# Binding a strand edge beside a helix

An exposed β-strand poses a chemical problem: its backbone groups already hydrogen-bond with water, so a binder must replace those bonds while fitting its side chains against the surrounding surface. In this target, a cytosolic protein from Staphylococcus aureus, the strand lay beside a helix bearing both oily and charged residues. All structures and outcomes here were computed rather than measured, with each effect judged by comparing predicted complexes.

Target sequence: MQIIISFFSDVVNRFNYSHGLSLKERENLAYTLFTLEEHTTYLSELSLGDVFTVTLYIYDYDYKRLHLFLTLTKEDGTLASTNEVMMMGINQHTRRSDAFPESFSTQIAHYYKNQPTITWPEQLGHKIAIPHKGALK

Starting minibinder, 72 residues: ERLFVYARVRRDENGLLRVRATLLSREEALAAAPSFRFDEDLDELVAVDPDDPARALFLEGDEEAEELFRRQ

The binder's second strand paired with the target backbone between G49 and L56, while its first strand faced the target helix. Each candidate was made from the best design so far, the incumbent, and compared with it. Residues below belong to the binder unless assigned to the target.

## 1. L24N

In the model, L24N made the binder less sticky toward the target. L24, on the second strand, had only grazed target L48, so its contacts did little to explain the loss. The polar replacement gave no reliable complex, and the starting design remained the incumbent.

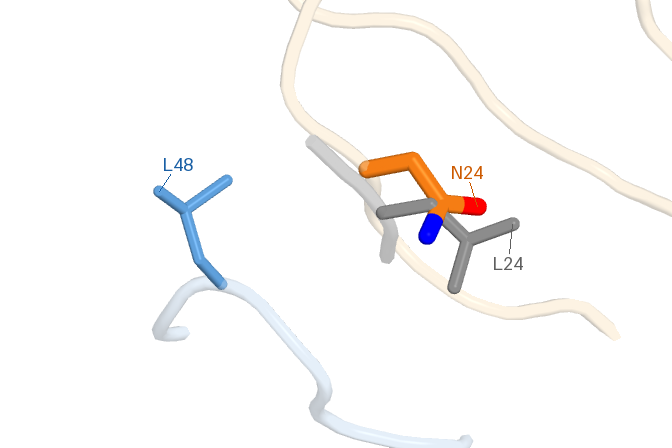
L24N near target L48, with the old side chain gray, the new one orange and target residues blue. Here and below, any dashes link polar atoms that lie close in one sampled model; the text goes by what most predictions agree on, which may be fewer bonds.

## 2. L17Y, A21I, D43E, E60Q

This candidate combined L17Y, A21I, D43E and E60Q. Predicted outcome: loss of affinity. L17 had nestled against target F15, L56 and Y111, and A21 against target F7 and F52. Larger side chains may have crowded both sites, but with no dependable pose and two simultaneous loop changes, the cause stayed open.

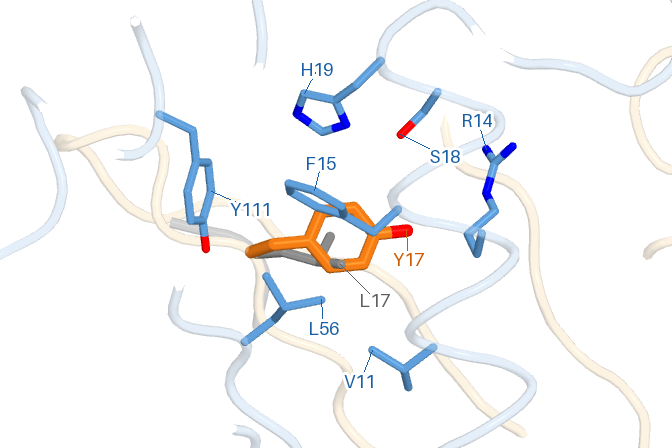
L17Y with target V11, F15, L56 and Y111.

## 3. L23I, L24M

With L23I and L24M present, the binder's hold was predicted to stay about the same. Isoleucine kept the backbone bonds to target G49 and D50 and the packing against target L46, exchanging target S47 for L48 and F52. M24, like leucine, only brushed target L48. This end of the strand apparently tolerated similar nonpolar residues, but neither mutation was carried forward.

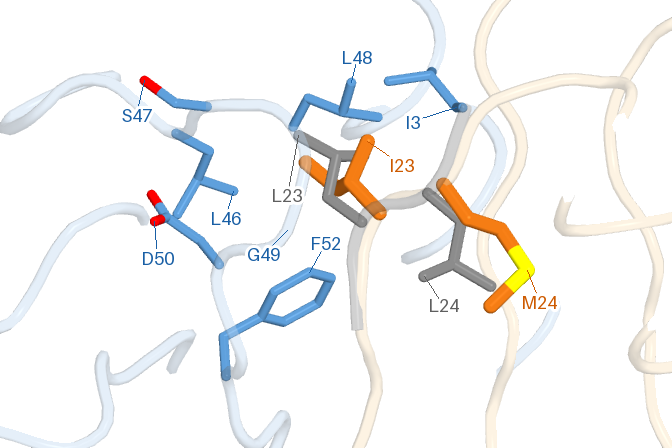
L23I and L24M with target L46, L48 and F52.

## 4. L3V, R20H, A21W, L42W

Together, L3V, R20H, A21W and L42W rendered the binder less sticky in the prediction. L3 and L42 had been marginal contacts, whereas R20 had formed a salt bridge with target E75. Histidine is shorter and mostly neutral, and tryptophan dwarfs alanine. Either could have hurt, though the complex was too uncertain to tell.

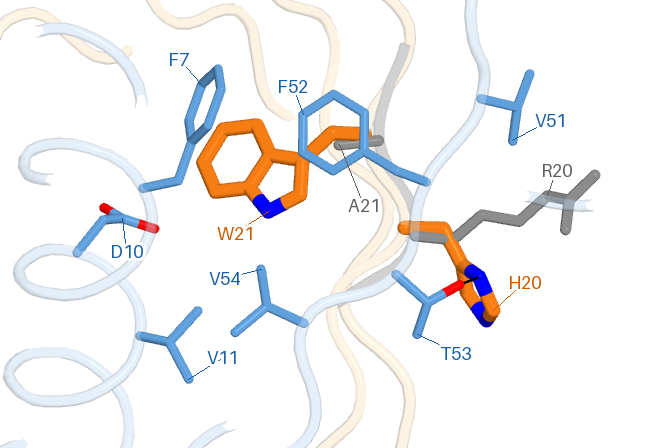
A21W and R20H with target F7, V51 and F52.

## 5. A21E

The next candidate carried A21E alone. Predicted outcome: weaker binding. The alanine methyl had rested against target F7 and F52, right beside the paired backbones. No trustworthy pose emerged, but glutamate plausibly brought too much bulk and an unpartnered charge into that aromatic patch.

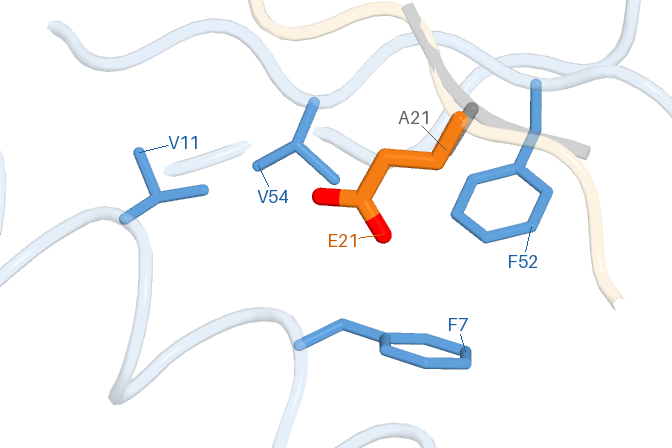
A21E with target F7 and F52.

## 6. G15I, R20M, T22N, L42K

Given G15I, R20M, T22N and L42K, the computed hold loosened greatly, leaving no credible pose. Methionine could not reproduce the R20 salt bridge to target E75. T22 had touched target G49, while G15 and L42 had made only glancing contacts. Replacing glycine can also strain a backbone, so several explanations remained.

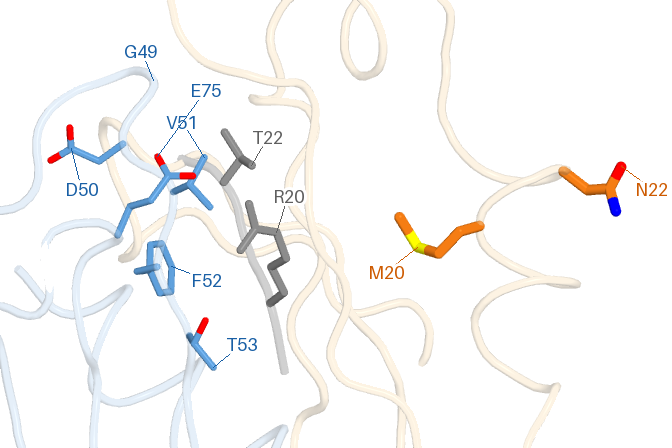
R20M and T22N, laid onto the earlier design's pose, with target G49, V51 and E75.

## 7. A21R, E40V

A21R and E40V left the modelled binder far less sticky. Loop residue E40 had scarcely reached target L23, while arginine put a long, charged chain where a methyl had met target F7 and F52. That made A21R the likelier cause, although it was not isolated and the pose was unresolved.

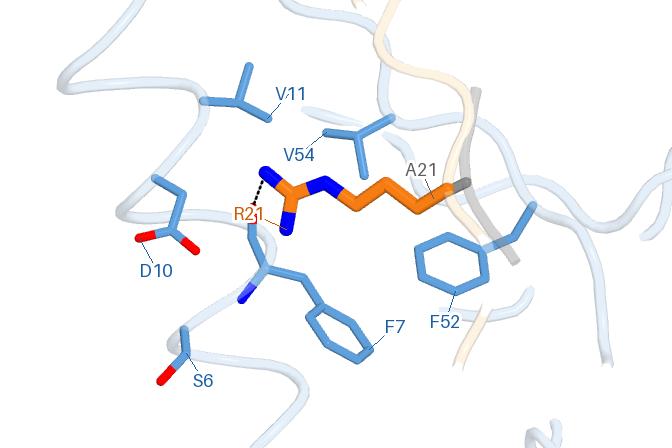
A21R with target F7, D10 and F52.

## 8. A21L

Here the only mutation was A21L. Predicted outcome: reduced affinity, without a reliable pose. Leucine is chemically suited to target F7 and F52, yet it lost ground as glutamate had. The two single mutations suggested that space was limiting here, regardless of charge.

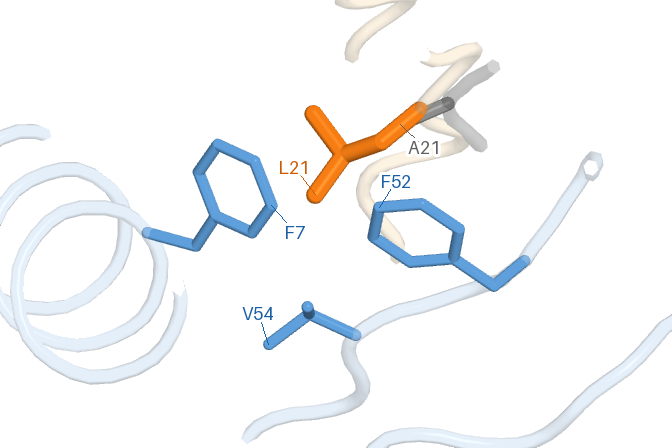
A21L with target F7, F52 and V54.

## 9. F4M, L16R, L17Y, V19A

With F4M, L16R, L17Y and V19A, the hold was expected to loosen. F4 had been peripheral, but L16 had covered target T55, Y57, Y111 and P116, and V19 had met target F7 and V11. Adding charge at 16, enlarging 17 and shrinking 19 could each have spoiled nonpolar packing. The model gave no firm arrangement to inspect.

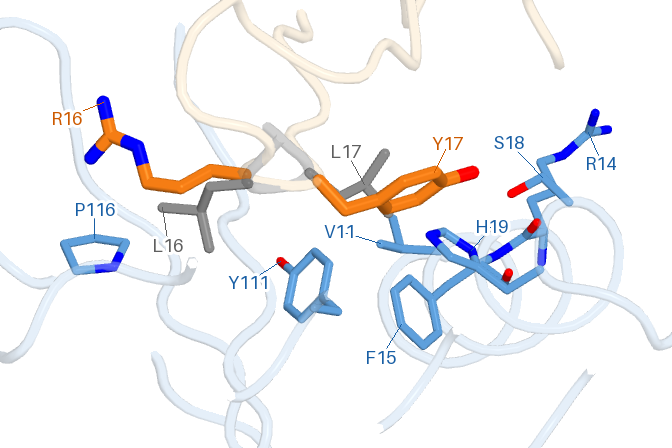
L17Y and L16R with target F15, Y111 and P116.

## 10. V19I, R20W, L42I, D43V

In the calculation, V19I, R20W, L42I and D43V made the binder less sticky and its placement uncertain. Tryptophan removed the charge that had paired with target E75, and isoleucine added bulk beside target F7 and V11. The two loop residues had hardly met the target. No mutation could be singled out.

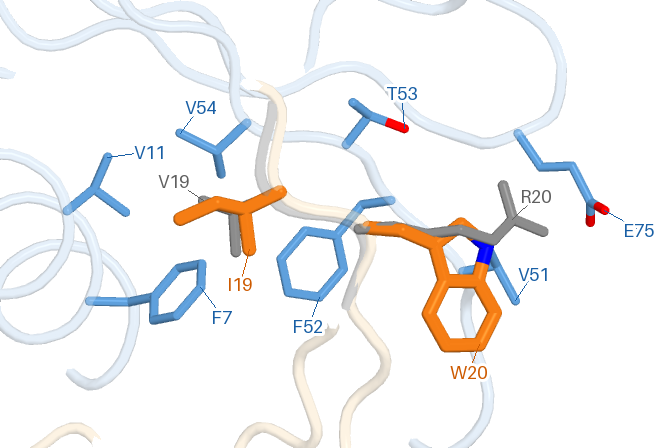
V19I and R20W with target F7, V11 and E75.

## 11. V5E, L17I, A21S, T22I

This candidate brought together V5E, L17I, A21S and T22I. Predicted outcome: loss of affinity, with no settled pose. V5 had packed against target I3, F7 and F52, so glutamate there and serine at 21 both added polarity to one oily patch. That was a plausible cost, though the isoleucines also altered interface positions. The starting design was still the incumbent.

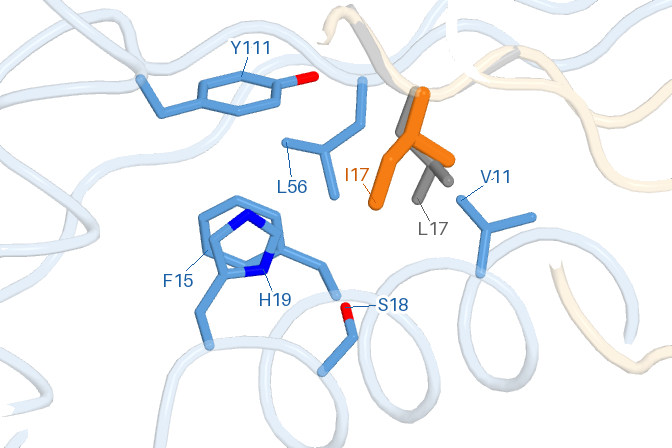
L17I with target F15, L56 and Y111.

## 12. L3R

With L3R in place, the predicted hold tightened. On the first strand, leucine had only skimmed target I3 and L48, whereas arginine packed against target L48, probably using its long hydrocarbon stem. T22 gained hydrogen bonds to the backbone of target G49 and D50 and contact with target V51, while A7 and R18 lost some packing. Similar T22 gains had brought no benefit in candidate 3, so they were not a sufficient explanation. This became the incumbent.

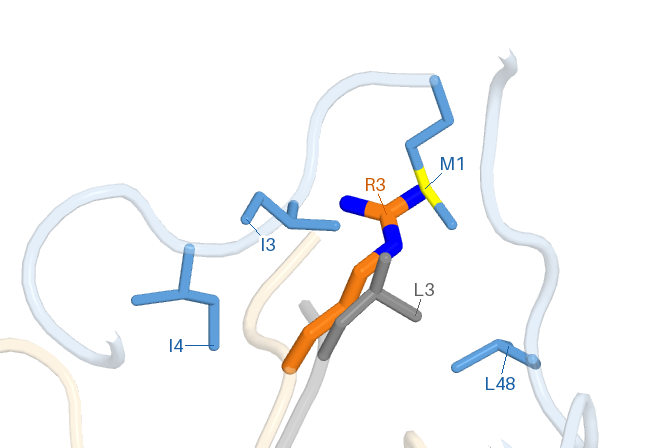
L3R with target I3 and L48.

## 13. L45P, E60S

L45P and E60S rendered the modelled binder stickier. In the incumbent, neither loop position had a steady target contact. Serine now hydrogen-bonded to target S6, and D41 gained contacts with target Y17, S22 and L23. Proline made no lasting contact but may have stiffened its loop, while serine removed a negative charge near target D10. Their contributions were inseparable, and both were kept.

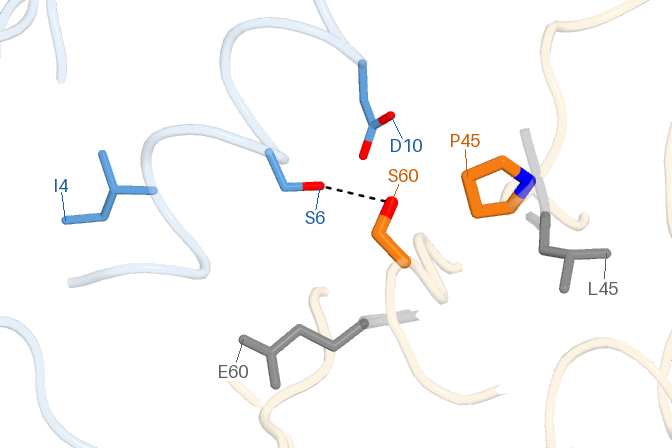
E60S and L45P with target S6 and D10.

## 14. L17V, R18E, E40A, D41E

The mutations here were L17V, R18E, E40A and D41E. Predicted outcome: a large loss of affinity. The shorter V17 kept its backbone bonds and touched target F15, but no longer packed against target L56 or Y111. E18 lost arginine's hydrogen bond to target T55, and E41 lost aspartate's bonds to target S22, L23 and K24. Position 40 stayed marginal. Thinner packing and a detached loop could both have contributed, and the incumbent stood.

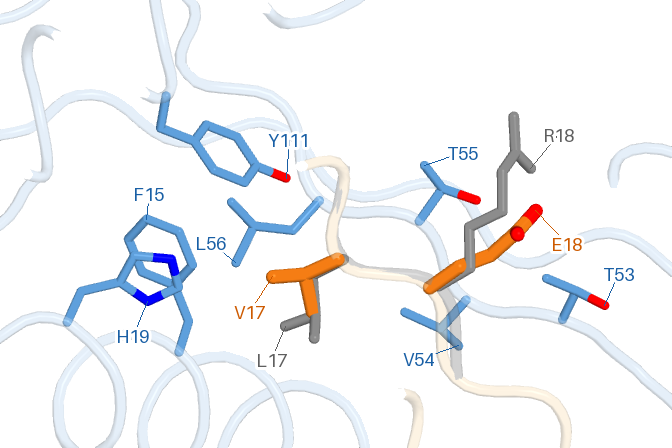
L17V and R18E with target F15, T55, L56 and Y111.

## 15. R18V, L42V, A54D, E66Q

With R18V, L42V, A54D and E66Q, the computed hold grew tighter. V18 gave up the hydrogen bond to target T55, showing that it was dispensable in this combination. V42 still packed against target Y17, and positions 54 and 66 had no steady target contacts. L23 gained a backbone bond to target D50 and S60 a hydrogen bond to target D10, while V9 and D41 lost contacts. Valine's preference for strands may have helped, but the contacts gave no clear answer. All four entered the incumbent.

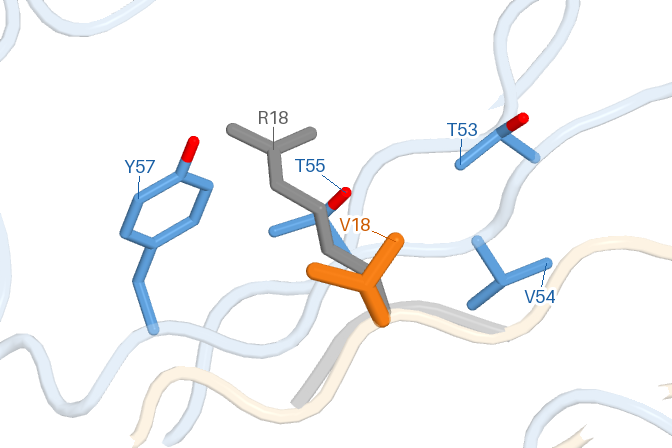
R18V with target T53, V54 and T55.

## 16. R20T, A21E, D39A, P53G

R20T, A21E, D39A and P53G made the binder far less sticky in the model, which found no convincing pose. The set removed the charges behind two salt bridges, R20 to target E75 and D39 to target R14, and repeated the unfavorable A21E. Glycine may also have made a peripheral loop more flexible. None was kept.

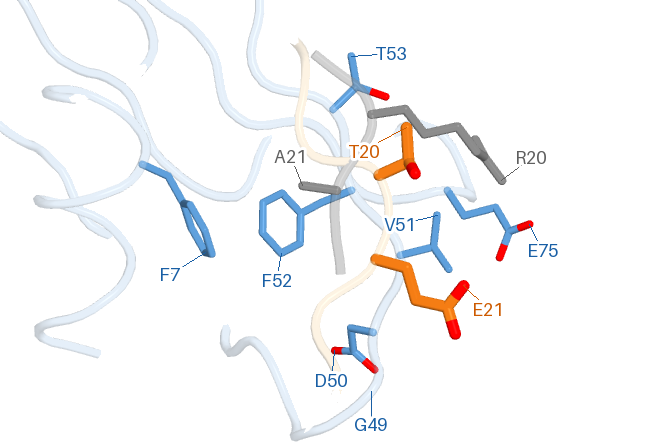
A21E and R20T with target F7, F52 and E75.

## 17. R2L, V9E

This candidate paired R2L with V9E. Predicted outcome: much weaker binding. Neither position had steadily touched the target in the incumbent. L2 still did not, while E9 formed a salt bridge with target R14 and A7 regained contact with target F7. These contacts did not explain the loss: an added ion pair was no guarantee of improvement.

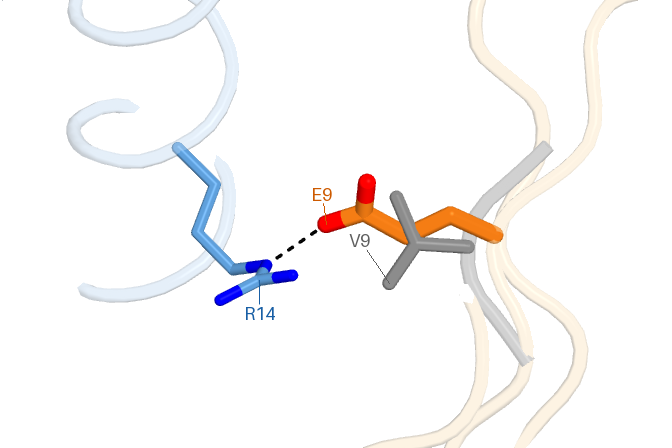
V9E with target R14.

## What the predictions favored

Candidate 15 was the overall best, with a confidently modelled interface and predicted binding far better than the start. It carried L3R, R18V, L42V, L45P, A54D, E60S and E66Q.

Final sequence: ERRFVYARVRRDENGLLVVRATLLSREEALAAAPSFRFDEDVDEPVAVDPDDPDRALFLSGDEEAQELFRRQ

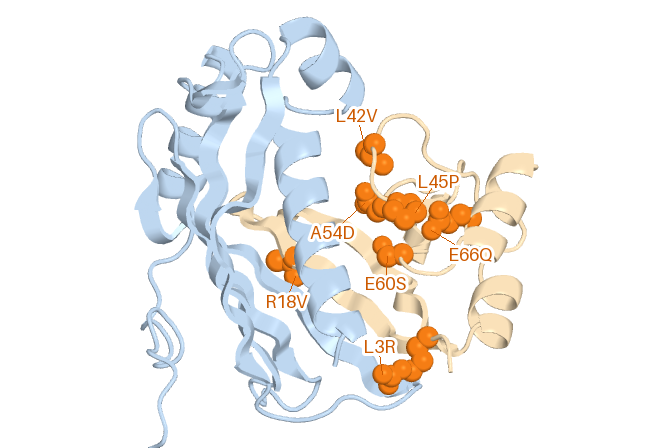
The final complex, with the target pale blue, the binder pale orange and side chains that differ from the start as orange spheres.

The predictions favored a strand paired to the target through the backbones of L17, V19, A21 and L23, with closely fitted nonpolar side chains. Leucines at 16 and 17 covered the region around target Y111, while V5, V19, A21 and F58 surrounded target F7. Position 21 appeared to need something as small as alanine.

Around this core, the favored design kept R20 opposite target E75, D39 opposite target R14, and R11 bonded to target S18 and H19. Arginine at 3, against target L48, was the only individually demonstrated gain; serine at 60 and valine at 18 arrived within favorable combinations.

The clearest thing to avoid was bulk at 21, whether oily or charged. Less directly, the predictions argued against reshaping L17, removing R20, or placing charge on the nonpolar face.